The target was the HpcH/HpaI aldolase/citrate lyase domain-containing protein from Rhizobiaceae.

Target sequence: MFINREADLASDDNDILKGPSLRILLAITPSFEARDVAHAVDAIVVNDSGQPRKSSLEEGHGGIPHLAYLDNNPDNDALAAQLAVLMESLPQGIVLGNTRNGSDLQRLDTLLSAEEAIRQLPVGATAILAVMGDNPAGLLNAESFTGRTPRLKGLGCNTSALRRNGGAAGTPRLAADITLLAASHAGVPAFSWLEPDLSGKALAEACTRARQDGFTALVTSQPTQVAAILATRDSDAETP

Starting minibinder sequence: SDYEKEALKLLKLLTDEGASEEKVKRLIDNIEDRYLDGNDPNDEELDKDEEEFLKIIIKKIKEIYKKFKKKKKKKKK

Here is the predicted structure of the unmutated complex.
């Protein structure tokens, strides 16, 4: 007999974004320079575009969770082939970019289940973090993500990517708010990518604002931004 | 969709050491007949993209099924 609380706990074994403090994800291409800050973050998201099947994932196997970034692709053969490559490193989760609706989650769930079965892993073990606030369709379909797969462990936005993906008319504020509502509706944490060119006071303000808005995890593509996120997290611990 | 849910059930069954080989084979054939060999007007509701995706999944299921059969032969020894 399958009970919902036991299924939730089994899914919660891979709840990378769950916790009392602000989660910090470092999203990088494979690079040896990022190693210096990797021990300060909660997970590394490896974006392997342009350098597939390098050993950078092996460097992190000693303690820090690894996630693999998968850019959504309307070509099903290409999507399945890329996922198979990413799964060779046994990531704890997939960060799906350009997530347009709940059907994208179901398709990824099916592909992951096949890859897990091939590799004799427990079916359902690999988590999904879905970036839906990086494209107009994901924002317009914000309520479609709930209940689609128990693999879903977070919904996120990336306003820098949103601007590149069609110049959505909305402000960064609208994308963030829609993402927060979608995550609340789906019962998962919300995460947000920081703008890569932020530094100094603007960066500190962006981190504080995201925390106050309800994002429980921040993603940075810049190792130099990690210290500011840590400072925001430490402020939470001082003032309960 | 219905065909993704059926495929998921098959994938889970293929990881079950106690599952009947004949039952698994029959279920594979049934999903192909229902969704990929569509003479039934109701089966024509799979669009081209869905059909292509299902073919990818069926290929992976068949690959796993071959391993499933080999495991059962080893256990009989």
């Amino acid at each position: 007999m399958f009970i919902n609380r036991e299924a939730d706990l089994a899914s919660d074994d891979n709840d990378i974004l769950k916790g009392p403090s602000l989660r910090i994800l470092l999203a990088i291409t494979p690079s040896f320079e990022a190693r210096d800050v990797a021990h300060a973050v909660d997970a590394i998201v490896v974006n392997d575009s342009g350098q597939p099947r390098k050993s950078s994932l092996e460097e992190g196997h000693g303690g820090i969770p690894h996630l693999a970034y998968l850019d959504n692709n309307p070509d099903n053969d290409a999507l399945a082939a890329q996922l198979a490559v990413l799964m060779e490193s046994l990531p704890q989760g997939i960060v799906l970019g350009n997530t347009r609706n709940g059907s994208d989650l179901q398709r990824l769930d099916t592909l992951l289940s096949a890859e897990e079965a091939i590799r004799q892993l427990p079916v359902g073990a690999t988590a999904i973090l879905a970036v839906m606030g990086d494209n107009p369709a994901g924002l317009l379909n914000a309520e479609s993500f709930t209940g689609r797969t128990p693999r879903l462990k977070g919904l996120g936005c990336n306003t820098s990517a949103l601007r590149r993906n069609g110049g959505a008319a909305g402000t960064p504020r609208l994308a963030a708010d829609i993402t927060l509502l979608a995550a609340s509706h789906a019962g998962v944490p919300a995460f947000s990518w920081l703008e890569p060119d932020l530094s100094g006071k603007a960066l500190a303000e962006a981190c504080t604002r995201a925390r106050q808005d309800g994002f429980t995890a921040l993603v940075t593509s810049q190792p130099t931004q990690v210290a500011a996120i840590l400072a925001t997290r430490d402020s939470d611990a001082e003032t309960p | 969709s219905d065909y993704e849910k059926e495929a998921l059930k098959l994938l889970k069954l293929l990881t079950d050491e106690g599952a009947s080989e004949e039952k698994v084979k029959r279920l594979i054939d049934n999903i192909e007949d229902r969704y990929l060999d569509g003479n039934d007007p109701n089966d024509e509701e799979l669009d081209k993209d869905e059909e292509e995706f299902l073919k990818i999944i069926i290929k992976k299921i068949k690959e796993i099924y071959k391993k499933f059969k080999k495991k059962k032969k080893k256990k009989k020894k």

All structures and binding effects described here, however plausible, were computed rather than measured.

## Design 1: F53L

The starting binder served as the first reference. F53L replaced its Phe53, which reached from helix 3 to the target's Asn76, Arg107, Thr110 and Leu111. Predicted binding after the change was far worse than that of the reference. No reliable bound arrangement emerged. Leucine is also hydrophobic, so the site probably depended on the size and flat face of the aromatic ring.

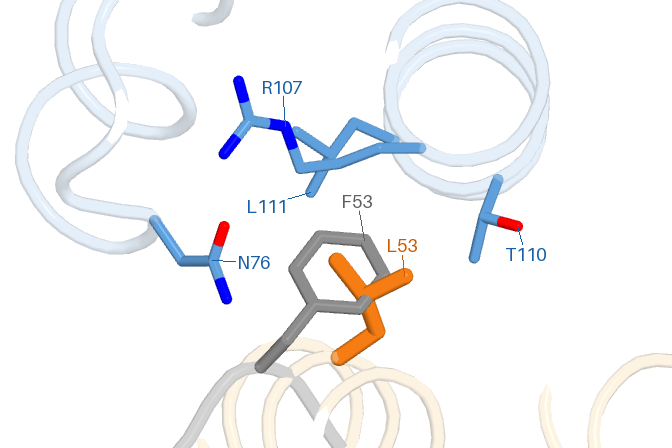
F53L, with the old side chain in gray, the new one in orange, and target residues Asn76, Arg107, Thr110 and Leu111 in blue. These views use one predicted model apiece and draw its polar contacts as dashes; the text counts only contacts that most of the models share.

## Design 2: E50R

E50R reversed the charge of the binder's Glu50, a helix 3 residue that only grazed target Arg107. Applied to the reference, it was predicted to disfavor binding strongly. The binder could no longer be placed with confidence. Repulsion between the two arginines was a plausible cause, since charges interact even without close contact.

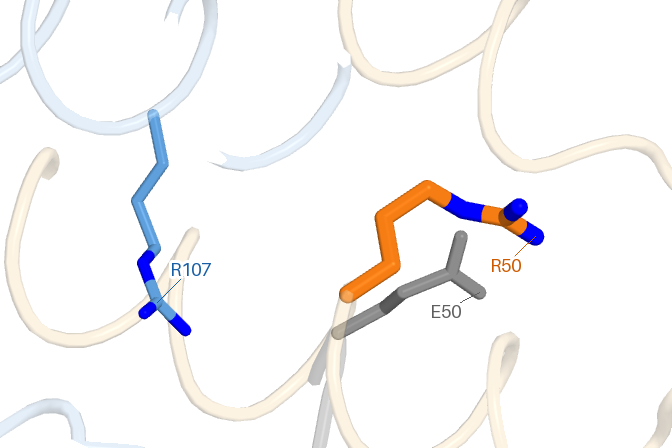
E50R beside target Arg107.

## Design 3: E4M

In helix 1 of the binder, E4M replaced a glutamate that rested against target Gln106. With this change, the modelled hold on the target tightened, and the design became the reference. Met4 kept the contact and also reached target Arg107. Its flexible, nonpolar side chain may have suited the hydrocarbon portions of these polar residues.

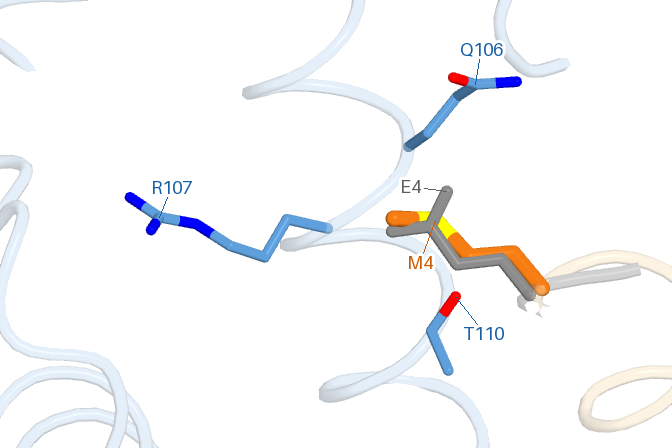
E4M with target Gln106, Arg107 and Thr110.

## Design 4: E52D, K60R and K67Y

E52D, K60R and K67Y were made together in helix 3. The binder's Glu52 and Lys67 lightly touched target Asn76 and Ile118, respectively, while its Lys60 lay against target Ala114 and formed a salt bridge with Glu115. The changes left a much weaker predicted binder. No dependable complex was obtained. Altering the salt-bridging lysine may have mattered, even with the charge conserved, but its effect could not be separated from the others.

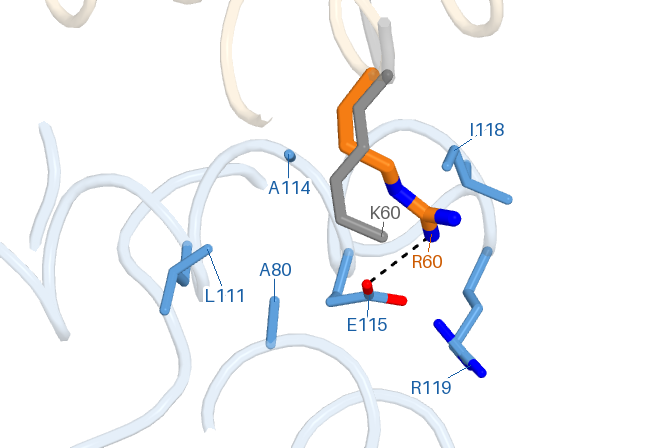
K60R among target Leu111, Ala114, Glu115 and Ile118.

## Design 5: D49T

D49T removed a negative charge from helix 3, where the binder's Asp49 made backbone and side-chain hydrogen bonds with target Asn76. The computed effect on binding was about neutral, and the reference stood. Thr49 retained only the backbone bond, suggesting that the side-chain bond contributed little. Exposed hydrogen bonds often do, because water can replace them.

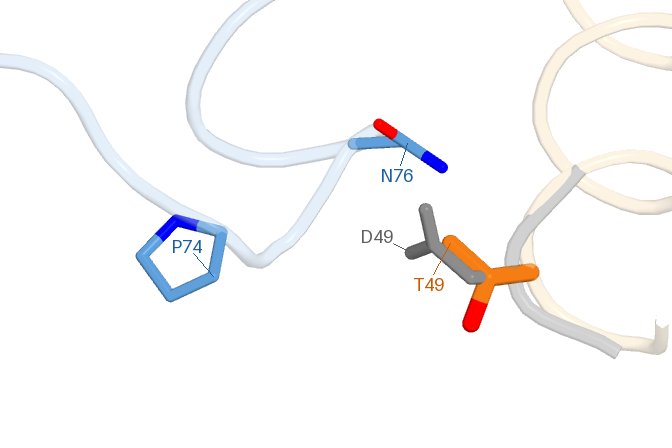
D49T near target Pro74 and Asn76.

## Design 6: E52K, I56K and K60F

E52K, I56K and K60F redistributed charge along the binder's helix 3. Glu52 had brushed target Asn76, Ile56 had covered target Asn76 and Asp77, and Lys60 had engaged target Ala114 and Glu115. The predicted interaction was severely undermined. The complex could not be modelled reliably. Losing either the isoleucine's packing or the lysine's salt bridge could have contributed, but neither loss was tested alone.

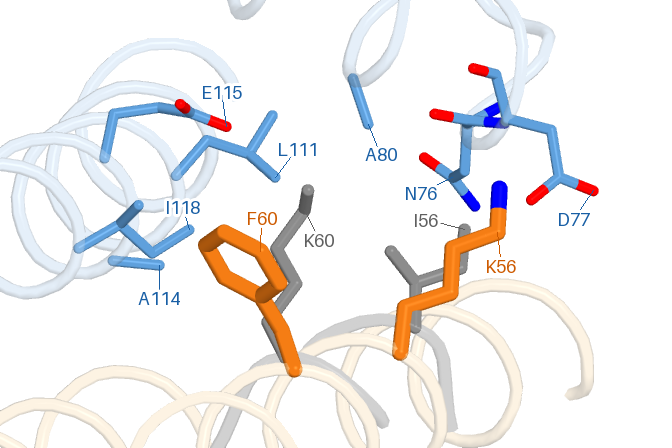
K60F and I56K laid onto the reference pose, with target Asn76, Asp77, Ala114 and Glu115.

## Design 7: L11V

L11V shortened the binder's Leu11, which sat in helix 1 against target Ser113 and Ala114. Predicted binding was on par with that of the reference, so the change was not kept. Val11 touched only Ser113, but the binder's Ile64 now met Ala114, and its Lys60 and Glu63 met target Ile118. These contacts may have offset the loss.

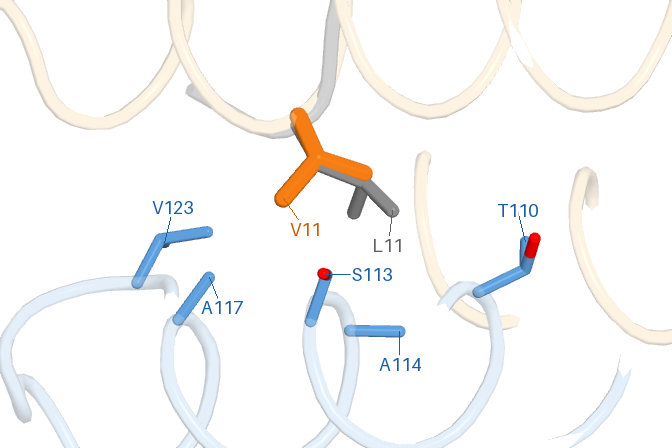
L11V facing target Ser113, Ala114 and Ala117.

## Design 8: A7L

A7L enlarged the binder's Ala7, a helix 1 residue with no consistent target contact. Applied to the reference, it heavily disfavored binding in the prediction. Leu7 did reach target Thr110, so the contacts alone did not explain the result. The larger side chain possibly crowded a spot already served by the binder's Phe53 and Ile57.

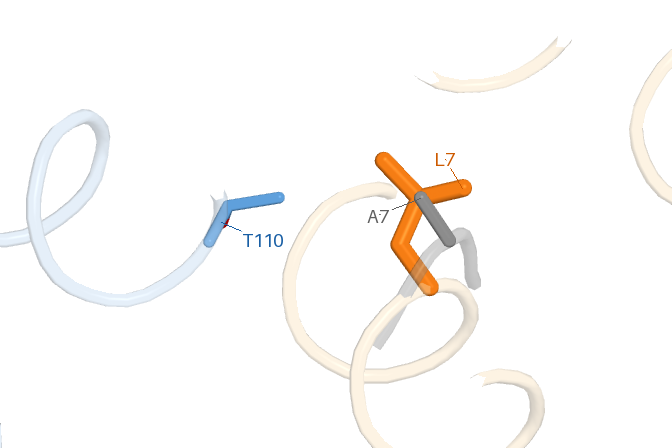
A7L beside target Thr110.

## Design 9: F53T

F53T put a small polar residue in place of the binder ring that spanned target Asn76, Arg107, Thr110 and Leu111. With it, the binder's predicted hold loosened greatly. As with leucine, no trustworthy placement was found. The two results together suggested that smaller side chains, polar or not, could not fill the ring's space.

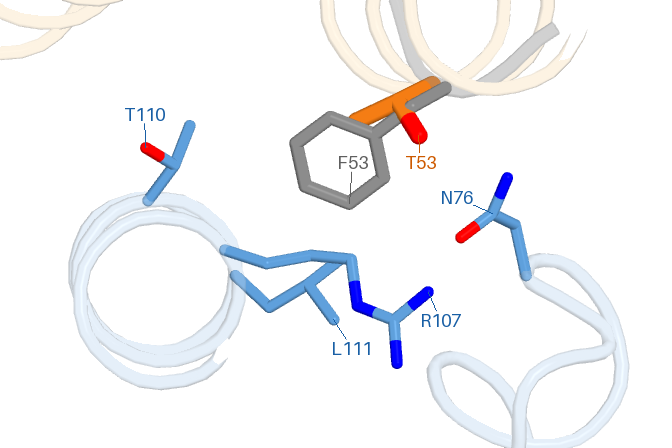
F53T laid onto the reference pose, with target Asn76, Arg107, Thr110 and Leu111.

## Design 10: L11P

L11P introduced proline into helix 1, at the leucine that contacted target Ser113 and Ala114. It left a binder expected to be far weaker. Pro11 touched target Asp109, Thr110 and Ser113, and the binder's Lys12 lost target Val123, although its Ile64 and Lys67 gained contact with target Ala114 and Ile118. Proline cannot donate a helical backbone hydrogen bond. Since valine had been tolerated, helix distortion seemed a likelier cause than reduced size.

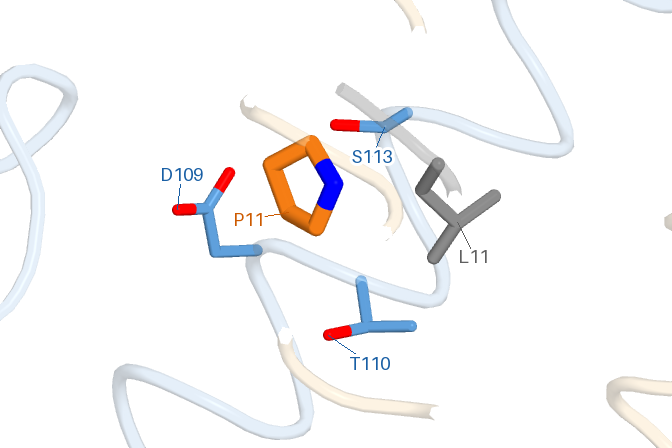
L11P with the old binder laid onto the new pose, near target Asp109, Thr110 and Ser113.

## Design 11: E52N

E52N exchanged the binder's Glu52, in marginal contact with target Asn76, for a shorter, neutral residue. The predicted effect on binding was favorable, and this design, carrying E4M and E52N, became the reference. Asn52 formed a hydrogen bond with Asn76. An amide can both donate and accept such bonds, which probably suited this polar patch. Removing a negative charge near target Asp77 may also have helped.

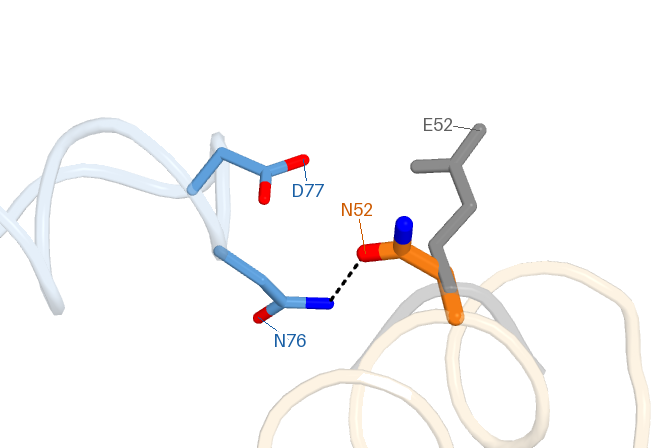
E52N with target Asn76 and Asp77.

## Design 12: I57K

I57K placed a charge in helix 3, where the binder's Ile57 nestled against target Thr110 and Leu111. Owing to this change, the modelled interaction was badly undermined. No convincing complex remained. A lysine here would probably have had to shed water to enter a largely nonpolar site, a costly exchange for the isoleucine's packing.

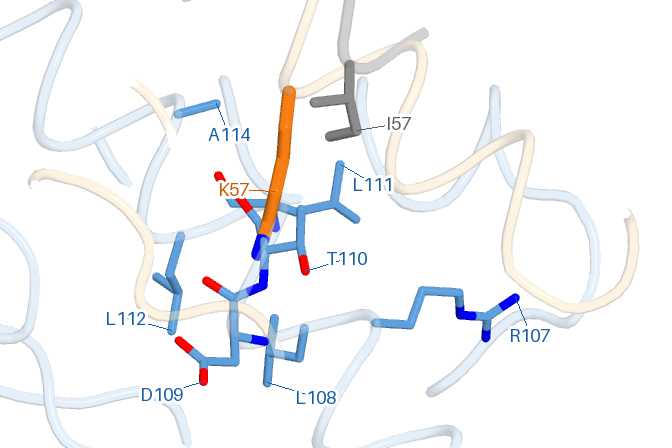
I57K laid onto the reference pose, with target Arg107, Thr110, Leu111 and Ala114.

## Design 13: L8K, L11F and I64A

L8K and L11F in helix 1 were combined with I64A in helix 3. The binder's Leu8 had touched target Asp109, its Leu11 target Ser113 and Ala114, and its Ile64 target Ala117 and Ile118. Predicted binding was better than that of the reference, and all three changes were carried forward.

Lys8 formed a salt bridge with Asp109, Phe11 added Ala117 to the leucine's contacts, and Ala64 kept the isoleucine's partners. Elsewhere in the binder, Asn52 gained a hydrogen bond to target Asp77, Lys60 and Glu63 reached target Ile118, and Ile57 lost target Leu111. Charge pairing may have helped, and the smaller Ala64 may have made room for Phe11, but no single change could be credited.

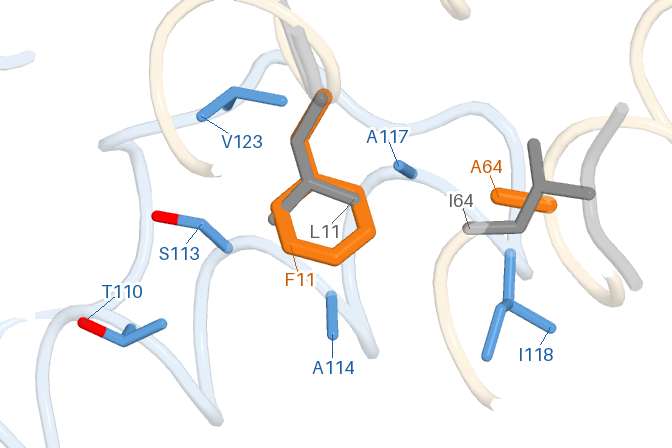
L11F and I64A around target Ser113, Ala114, Ala117 and Ile118.

## Design 14: L14A, T15A and E63K

L14A and T15A trimmed helix 1, while E63K reversed a charge in helix 3. The binder's Leu14 had made a backbone hydrogen bond to target Gln120, and its Thr15 and Glu63 had touched target Ala117 and Ile118, respectively. Applied to the reference, the set was predicted to disfavor binding and was dropped. Neither alanine held a steady target contact, and the binder's Asn52 lost its bond to Asp77, whereas Lys63 still met Ile118. The helix 1 losses offered a plausible explanation.

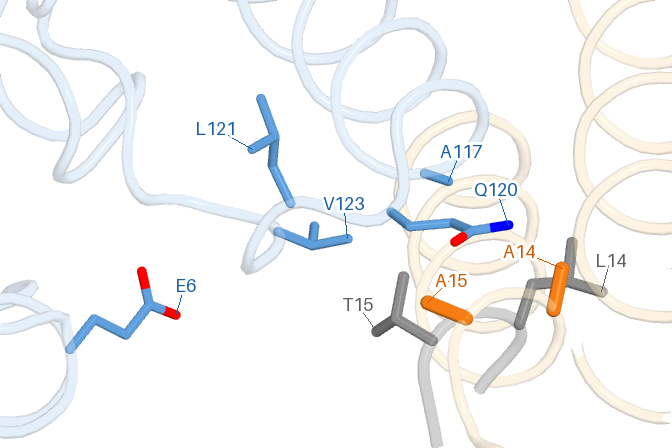
T15A and L14A near target Ala117, Gln120, Leu121 and Val123.

## Design 15: A19N

A19N altered a binder loop residue that had no lasting contact with the target. The computed hold was essentially unchanged, and the reference was retained. Asn19 likewise stayed clear of the target, which probably explained why its added polarity made little difference.

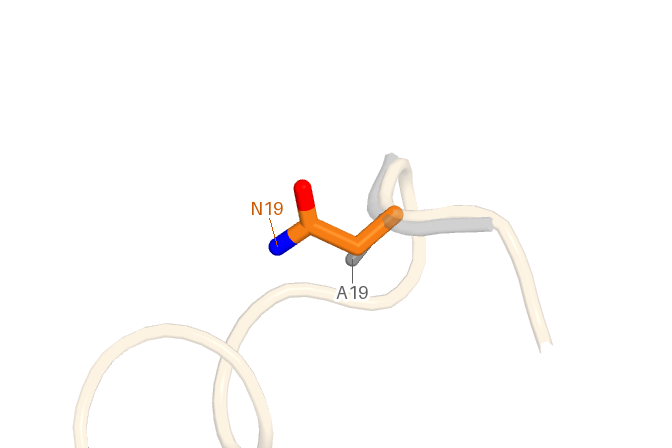
A19N, with no target residue close enough to be drawn.

## Design 16: E17P, D49N and K67A

This design combined E17P, D49N and K67A. The binder's Glu17 lay in a loop without steady target contact, while in helix 3 its Asp49 hydrogen-bonded to target Asn76 and its Lys67 leaned on target Ile118. The changes left a binder predicted to be about equally good, and they were not adopted. Pro17 remained out of contact, Asn49 and Ala67 preserved the earlier interactions, and the binder's Thr15 gained target Gln120. As with D49T, the charge at position 49 appeared dispensable.

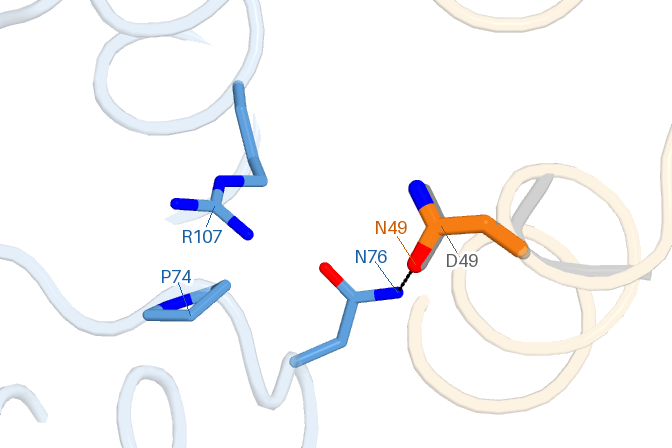
D49N with target Pro74, Asn76 and Arg107.

## Design 17: E17P, D49N and E63K

E17P and D49N, at the free loop position and the partner of target Asn76, were now joined by E63K, at a glutamate touching target Ile118. The predicted effect on binding was roughly neutral, and the reference stood. All three positions kept their contact patterns, and the binder's Lys60 gained target Leu111. The tolerance of E63K here suggested that the alanine changes had caused the decline in design 14.

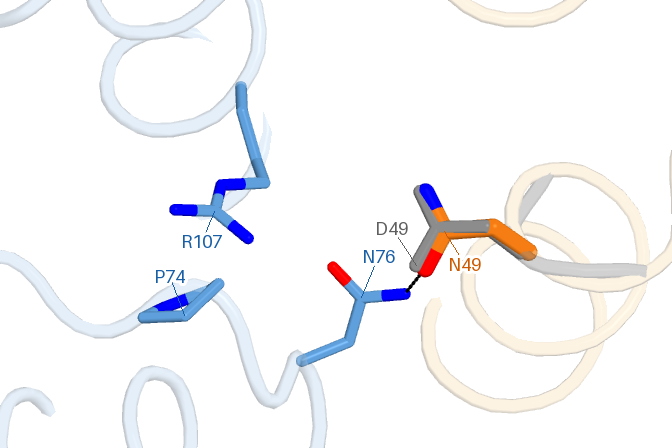
D49N in this combination, beside target Pro74, Asn76 and Arg107.

## The final design and what the target favors

Design 13 was the best overall. It carried E4M, L8K, L11F, E52N and I64A, had a confidently modelled interface, and was predicted to bind far better than the starting binder.

Final sequence: SDYMKEAKKLFKLLTDEGASEEKVKRLIDNIEDRYLDGNDPNDEELDKDEENFLKIIIKKIKEAYKKFKKKKKKKKK

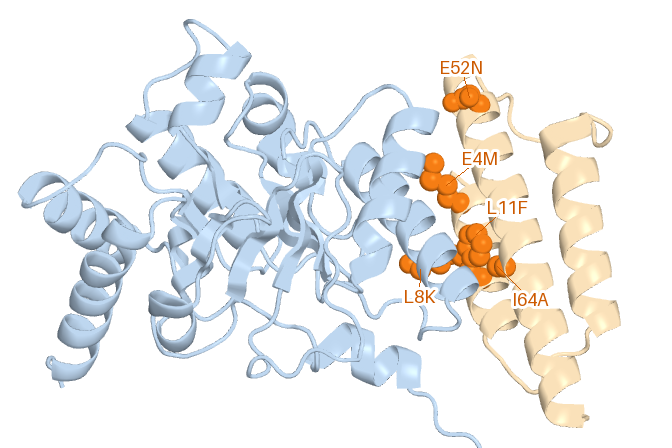
The final complex, with the target in pale blue, the binder in pale orange, and side chains that differ from the start as orange spheres.

The predictions favored a binder that laid helices 1 and 3 along the target helix running from Gln106 to Ile118. At the center, they favored the large aromatic Phe53 and the nonpolar Ile57, both near target Thr110. In helix 1, they preferred methionine to glutamate at position 4, beside target Gln106. They also favored, as a set, Lys8 opposite target Asp109, Phe11 over target Ser113, Ala114 and Ala117, and a small Ala64 nearby.

At the target's polar Asn76 and Asp77, the predictions favored a neutral amide at binder position 52. The binder's Ile56 on that patch, its Lys60 paired with target Glu115, and its Leu14 and Thr15 also seemed worth keeping, although they were changed only in combinations. Binder positions 17, 19, 49, 63 and 67 each tolerated a substitution.

The predictions argued against shrinking the binder's Phe53, burying a charge at position 57, placing arginine at position 50 near target Arg107, adding bulk at position 7, and interrupting helix 1 with proline.